Side-chain changes in a minibinder against an IrrE N-terminal-like domain

The target is an IrrE N-terminal-like domain-containing protein, possibly just one domain of it. The site is largely helical, a hydrophobic surface bordered by charged side chains and loops.

Target sequence: MKVNILGTEYTVEEHKISEDEIMKKRQLAGYHSEESHKIVYADMSETDYIDLESDAERDTYRKQTIRHEIVHAFLSESGLSASSSEIDAWAKNEEMVDWIAIQLPKIIEACKTVGAL

Starting binder, 64 residues: SILERLERQFRALLEYTRGLLETDEAIDVLKTAFRAAVFKRIKDPEERRRINEMQDRAVREILQ

Backbone model:
Amino acid sequence: MKVNILGTEYTVEEHKISEDEIMKKRQLAGYHSEESHKIVYADMSETDYIDLESDAERDTYRKQTIRHEIVHAFLSESGLSASSSEIDAWAKNEEMVDWIAIQLPKIIEACKTVGAL
Amino acid sequence: SILERLERQFRALLEYTRGLLETDEAIDVLKTAFRAAVFKRIKDPEERRRINEMQDRAVREILQ
Repeated sequence: MKVNILGTEYTVEEHKISEDEIMKKRQLAGYHSEESHKIVYADMSETDYIDLESDAERDTYRKQTIRHEIVHAFLSESGLSASSSEIDAWAKNEEMVDWIAIQLPKIIEACKTVGAL
Repeated sequence: SILERLERQFRALLEYTRGLLETDEAIDVLKTAFRAAVFKRIKDPEERRRINEMQDRAVREILQ
């Protein structure tokens, strides 16, 4: 699957945790890579790594994982991840609120594009 | 306090974006975006829990 994140095309890929060194070593169900423009989410059917009770729960967790990584990819592409500002400074700054309000429709559309809504 | 400021900001954001929050999943996107920004600096698990609880309370009070 592919999704546009602020002008950069990202691939959205399912990986088995057993075959992905990043997910194994960090015990992650998903991650994003700024460098390779990639969003990765786990194959939720690998019961040795993810123990969920039903296909409905696996589907819910898969979608939540993808939405989580899309949000982080938006932060990365906007340059906010590289900010060195203190939380007090940014939390006091209306820029955080304005950024989220402006980007939210785009984040929602990206999530819809890949079926994570 | 920092938590009080974050709560005011999150509640304002709920009001600003209300028209976009048509499903629980859309609300989840907003909650996630706010936490992604805030959790870059707030690492303490107890503070994170309080922020999660604040978000759930604010959603109930404003959107329901």

All structures and binding outcomes here are predictions, with no affinity measurements behind them.

The binder engages through two helices. On helix 1, Q9, L13, T17 and L20 follow the target from A91 to P105. On helix 2, D28 forms a salt bridge with target R67, while V29, L30, T32, F34 and A37 supply much of the packing, and K40 and R41 hydrogen-bond to the target backbone. Each step is made on the best design so far, the baseline, and compared with it.

We begin with L13W in helix 1, which is predicted to weaken binding. Leucine lies against target V97, I100 and A101, whereas the tryptophan variant cannot be placed reliably. The rigid indole probably fits poorly on this aliphatic patch, and leucine stays.

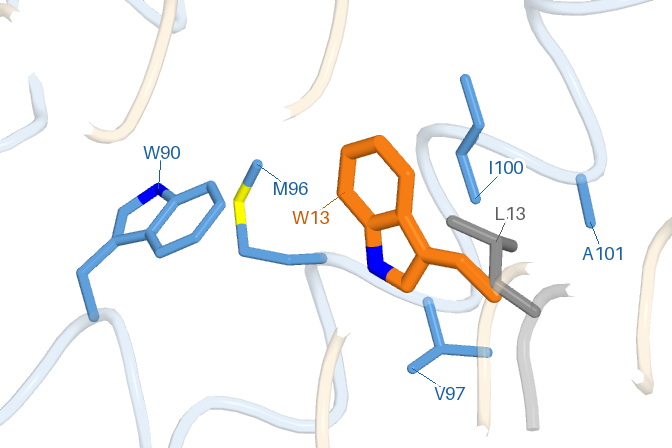
L13W, with the old side chain in gray, the new one in orange, and target residues including V97, I100 and A101 in blue. Each close-up shows one of several predicted models, with close polar atoms joined by dashes; the description keeps to bonds found in a majority of the models.

A36K, in helix 2, is strongly disfavored by the calculation. Alanine just grazes target V71, H72 and L75, and with lysine no dependable complex emerges. My reading is that a long, charged side chain finds neither room nor a partner there.

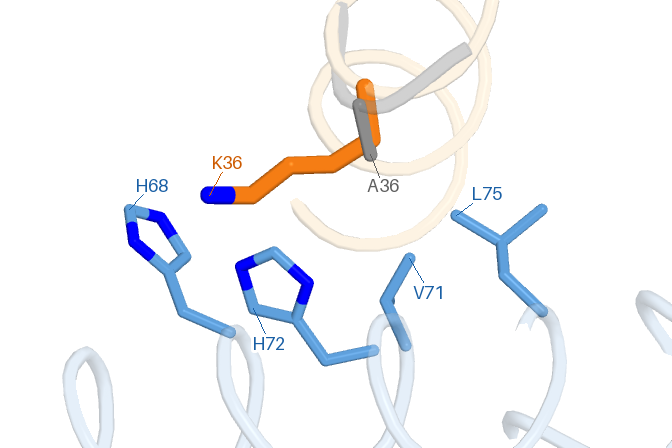
A36K beside target H68, V71, H72 and L75.

F34I, on the same helix, is predicted to be deleterious. The phenylalanine rests on target M96, and without it the binding mode becomes uncertain. Methionine packs well against aromatic rings, an arrangement that the shorter, branched isoleucine may be unable to reproduce.

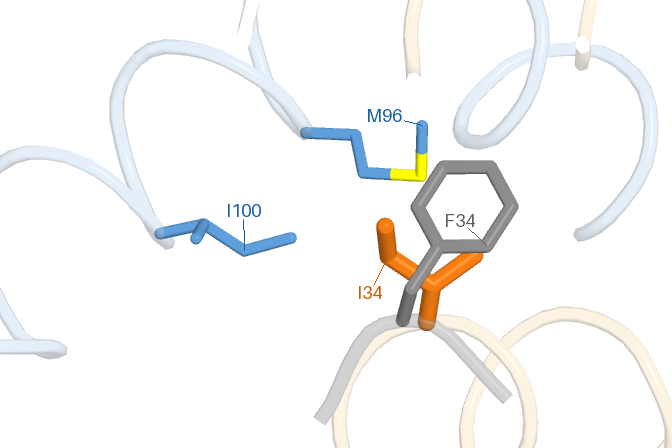
F34I with target M96 and I100.

R5A, early in helix 1, is predicted to be neutral. Arginine only brushes target K92, and alanine is similarly peripheral, near A91 and K92. Binder V29 and K40 lose contacts elsewhere at no evident cost. The starting design remains the baseline.

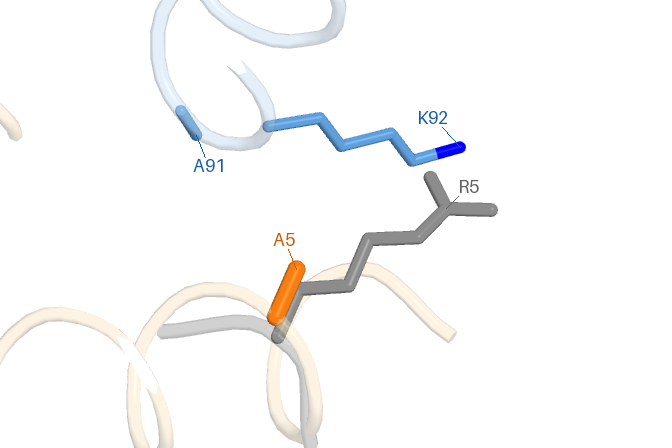
R5A near target A91 and K92.

The next step combines Q9F and Y16N in helix 1 and is expected to reduce affinity. Q9 hydrogen-bonds to the backbone of target A91 and touches V97, while Y16 has no consistent partner. Phenylalanine cannot make that bond, but the double mutant gives no trustworthy geometry, and neither mutation can be blamed alone.

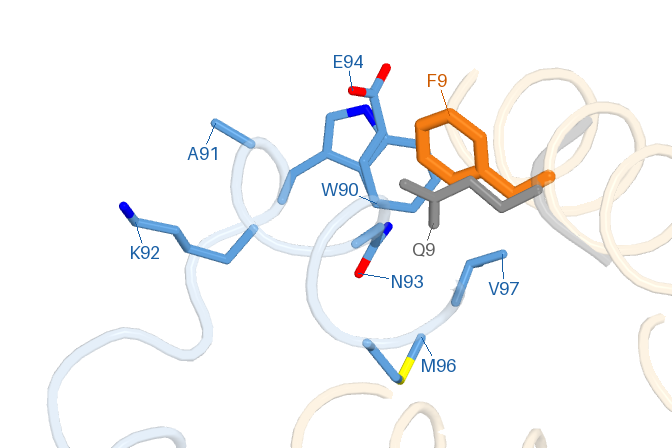
Q9F amid target residues including A91, N93, M96 and V97.

A37I, in helix 2, is predicted to strengthen binding. Alanine reaches target W90 and M96; isoleucine keeps both and adds L75, L80, W99 and I100. It appears to fill a hydrophobic pocket that the methyl group leaves partly empty, outweighing the loss of the hydrogen bond from binder K40 to target S81. A37I joins the baseline.

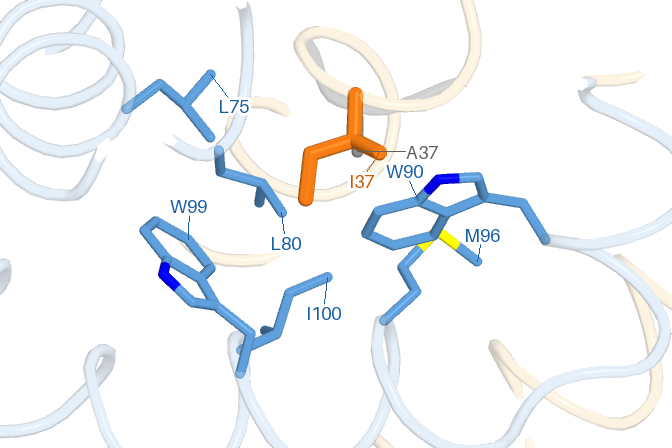
A37I among target L75, L80, W90, M96, W99 and I100.

The calculation is indifferent to L6Y in helix 1. Tyrosine turns a glancing contact with target M96 into proper packing, and binder R41 gains a salt bridge to target D88. These additions bring no clear return, so leucine stays.

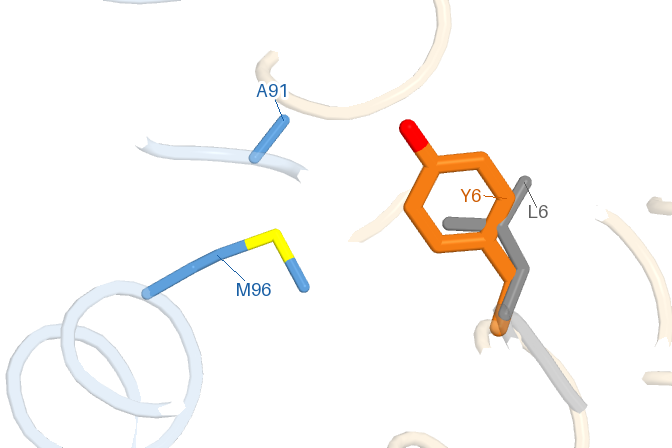
L6Y with target A91 and M96.

I42L, in the loop after helix 2, is expected to leave affinity about the same. Neither isomer engages the target persistently, which fits the result, and the mutation is set aside.

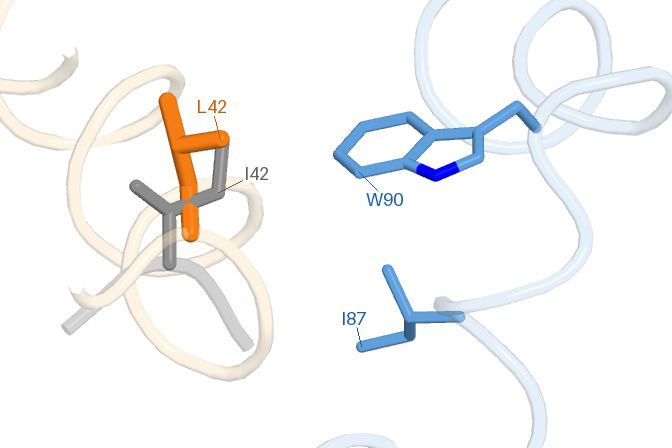
I42L shown with target I87 and W90.

For V29I in helix 2, the predicted effect is neutral. Valine already meets target R67, L104 and I107, and the extra carbon extends the contact to I108 and C111. There seems to be room for either, and the baseline keeps valine.

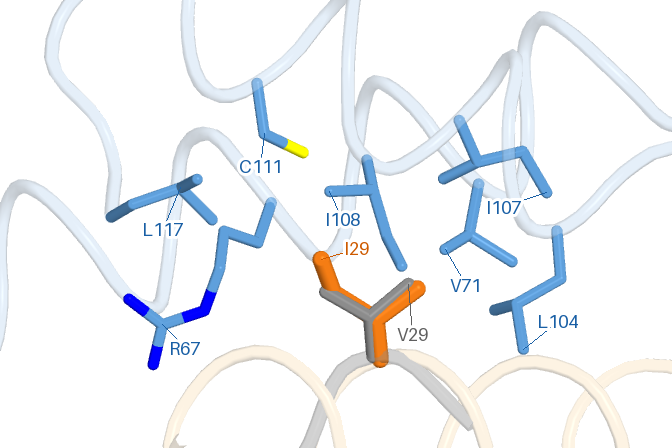
V29I with target residues including R67, L104, I107, I108 and C111.

Together, A12T in helix 1 and A26E in helix 2 are favored by the calculation. T12 comes within light reach of target V97. Where A26 only skims target I108 and L117, glutamate lies against both and forms a salt bridge with K112. Elsewhere, binder R5 gains a hydrogen bond to the backbone of target K92, and binder E25 pairs with target K63, though some packing is lost. The K112 bridge is an attractive explanation, but the mutations are not tested separately. Both are carried forward.

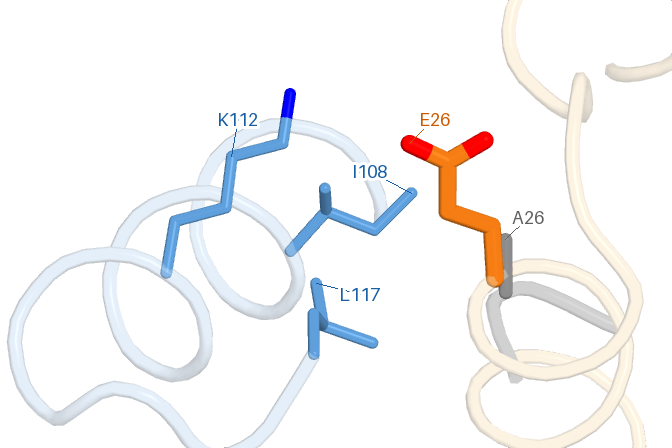
A26E beside target I108, K112 and L117.

A36N is predicted to weaken binding. Unlike the lightly touching alanine, asparagine hydrogen-bonds to target H68 and presses on V71 and H72. Meanwhile binder R5 and K40 lose their bonds to the target backbone. Accommodating and desolvating an amide here may cost more than its new bonds repay.

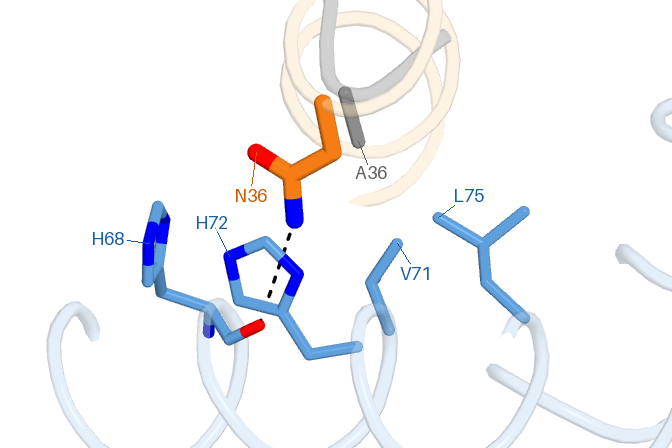
A36N with target H68, V71, H72 and L75.

Y16R, in helix 1, is expected to enhance affinity. Tyrosine makes only marginal contact with target D98 and A101, whereas arginine forms a salt bridge with D98. A flexible cation plausibly suits this acidic spot better than a phenol does. Although the R5 hydrogen bond and E25 salt bridge of the binder disappear, this variant becomes the baseline.

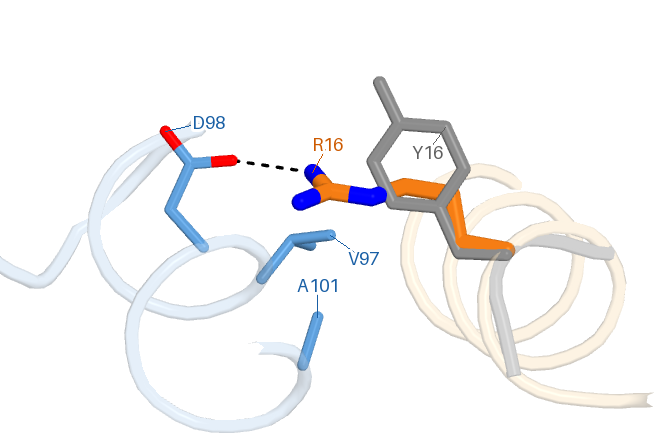
Y16R alongside target V97, D98 and A101.

The calculation disfavors D28L in helix 2. Leucine still leans on target R67, but the salt bridge made by aspartate is gone, and nearby packing rearranges. The negative charge is probably what matters, and aspartate is retained.

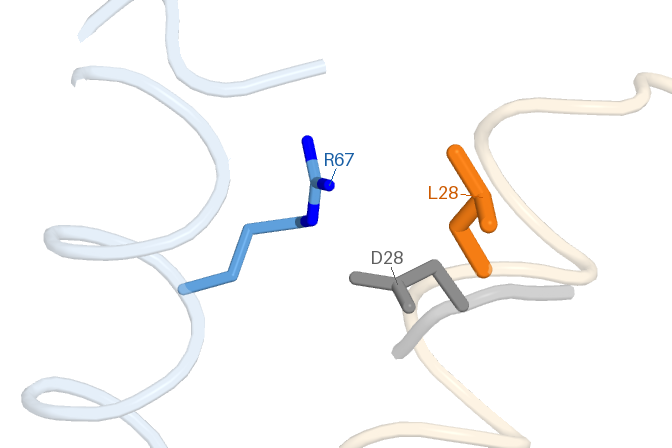
D28L next to target R67.

K40V, late in helix 2, is predicted to be neutral. Its contact moves from target S81 to A82 and I87, while binder R41 comes up against the similarly charged target K92. New packing and repulsion may offset each other. The baseline is unchanged.

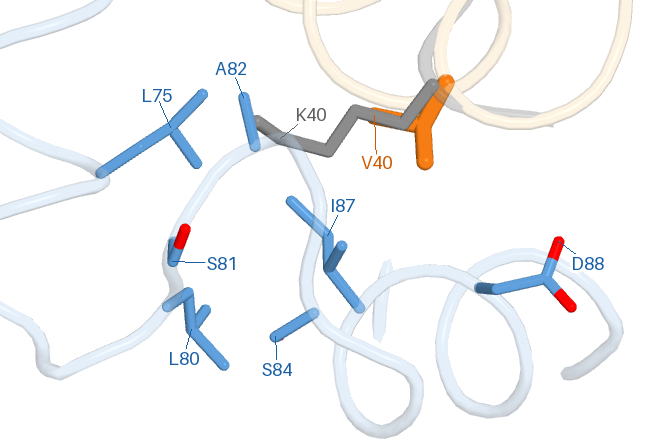
K40V with target residues including S81, A82 and I87.

Pairing Q9W in helix 1 with T32P in helix 2 is predicted to be highly deleterious. In the baseline, Q9 bonds to the backbone of target N93 and touches M96 and V97, while T32 sits against target H68 and V71. The variant has no convincing placement. Tryptophan could crowd the interface and proline could distort its helix, but their shares cannot be separated.

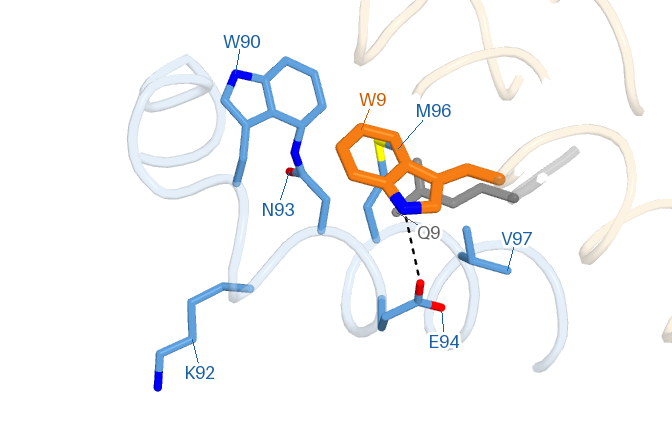
Q9W among target residues including N93, M96 and V97.

A36G is expected to reduce affinity. Glycine stays loosely near target H72 and L75 but gives up V71, and binder T32 loses its contact with target H68. Glycine also tends to destabilize helices. Taken with lysine and asparagine, this suggests that alanine offers the best balance of small size and helical stability.

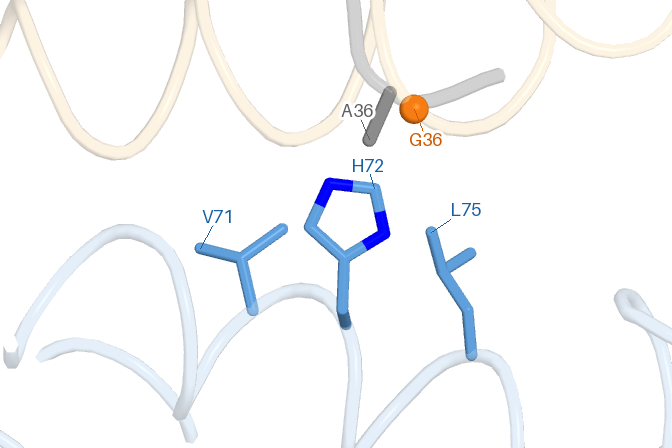
A36G near target V71, H72 and L75.

L13Y is predicted to weaken binding substantially. Tyrosine keeps leucine's contacts with target V97 and I100 and bonds to the M96 backbone, but loses A101, while binder Q9 and V38 stop packing against target M96. Since it fares worse than the larger tryptophan did against an earlier baseline, I suspect aromatic shape matters more than size alone.

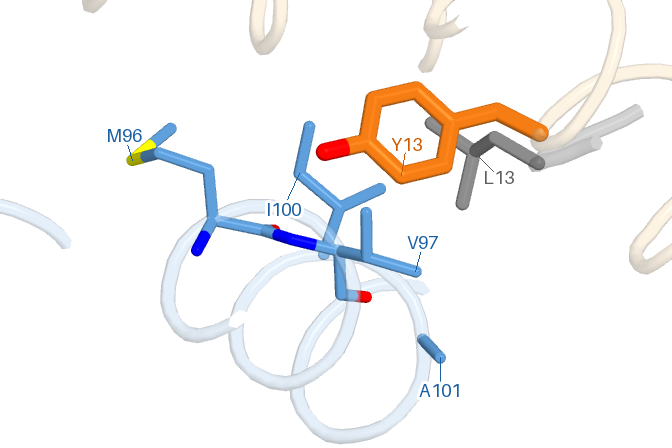
L13Y with target M96, V97, I100 and A101.

R16K is neither favored nor disfavored by the calculation. Lysine preserves the salt bridge to target D98 and adds contact with V97, supporting the idea that positive charge is the useful feature. Arginine stays.

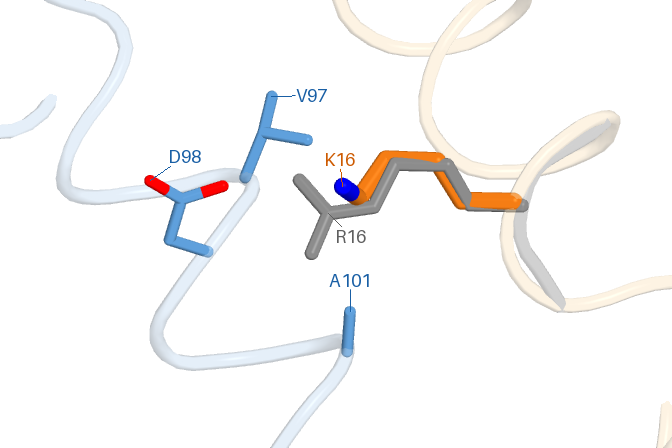
R16K beside target V97, D98 and A101.

The best design of the series carries A12T, Y16R, A26E and A37I. Its interface is modelled with confidence, and the calculation strongly favors it over the start.

Final binder sequence: SILERLERQFRTLLERTRGLLETDEEIDVLKTAFRAIVFKRIKDPEERRRINEMQDRAVREILQ

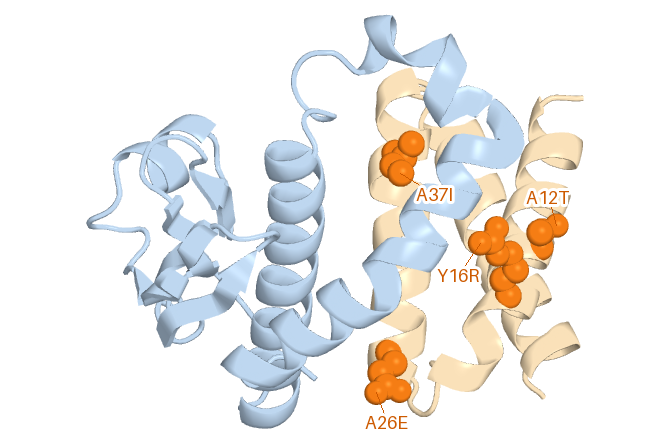
The final complex, with the target in pale blue, the binder in pale orange, and side chains that differ from the start as orange spheres.

Against this target, the predictions favor a closely fitted hydrophobic center. On the binder, that means leucine at 13 against target V97, I100 and A101, phenylalanine at 34 over target M96, isoleucine at 37 in the pocket lined by target L75, M96, W99 and I100, and alanine at 36. Around this center they favor complementary charges: aspartate at 28 for target R67, and arginine or lysine at 16 for target D98. Glutamate at 26 with threonine at 12 is favored as a pair, although the salt bridge to target K112 is absent from the final model. Binder Q9 and T32 look worth keeping, on the evidence of double mutants only.

Binder positions 5, 6, 29, 40 and 42 tolerate the substitutions tried, without predicted gain. The things to avoid are bulky aromatics at 13, a swap of the ring at 34 for isoleucine, larger polar residues or glycine at 36, loss of the charge at 28, and probably proline within helix 2. An added hydrogen bond is not enough to make a mutation favorable when the side chain appears to fit poorly.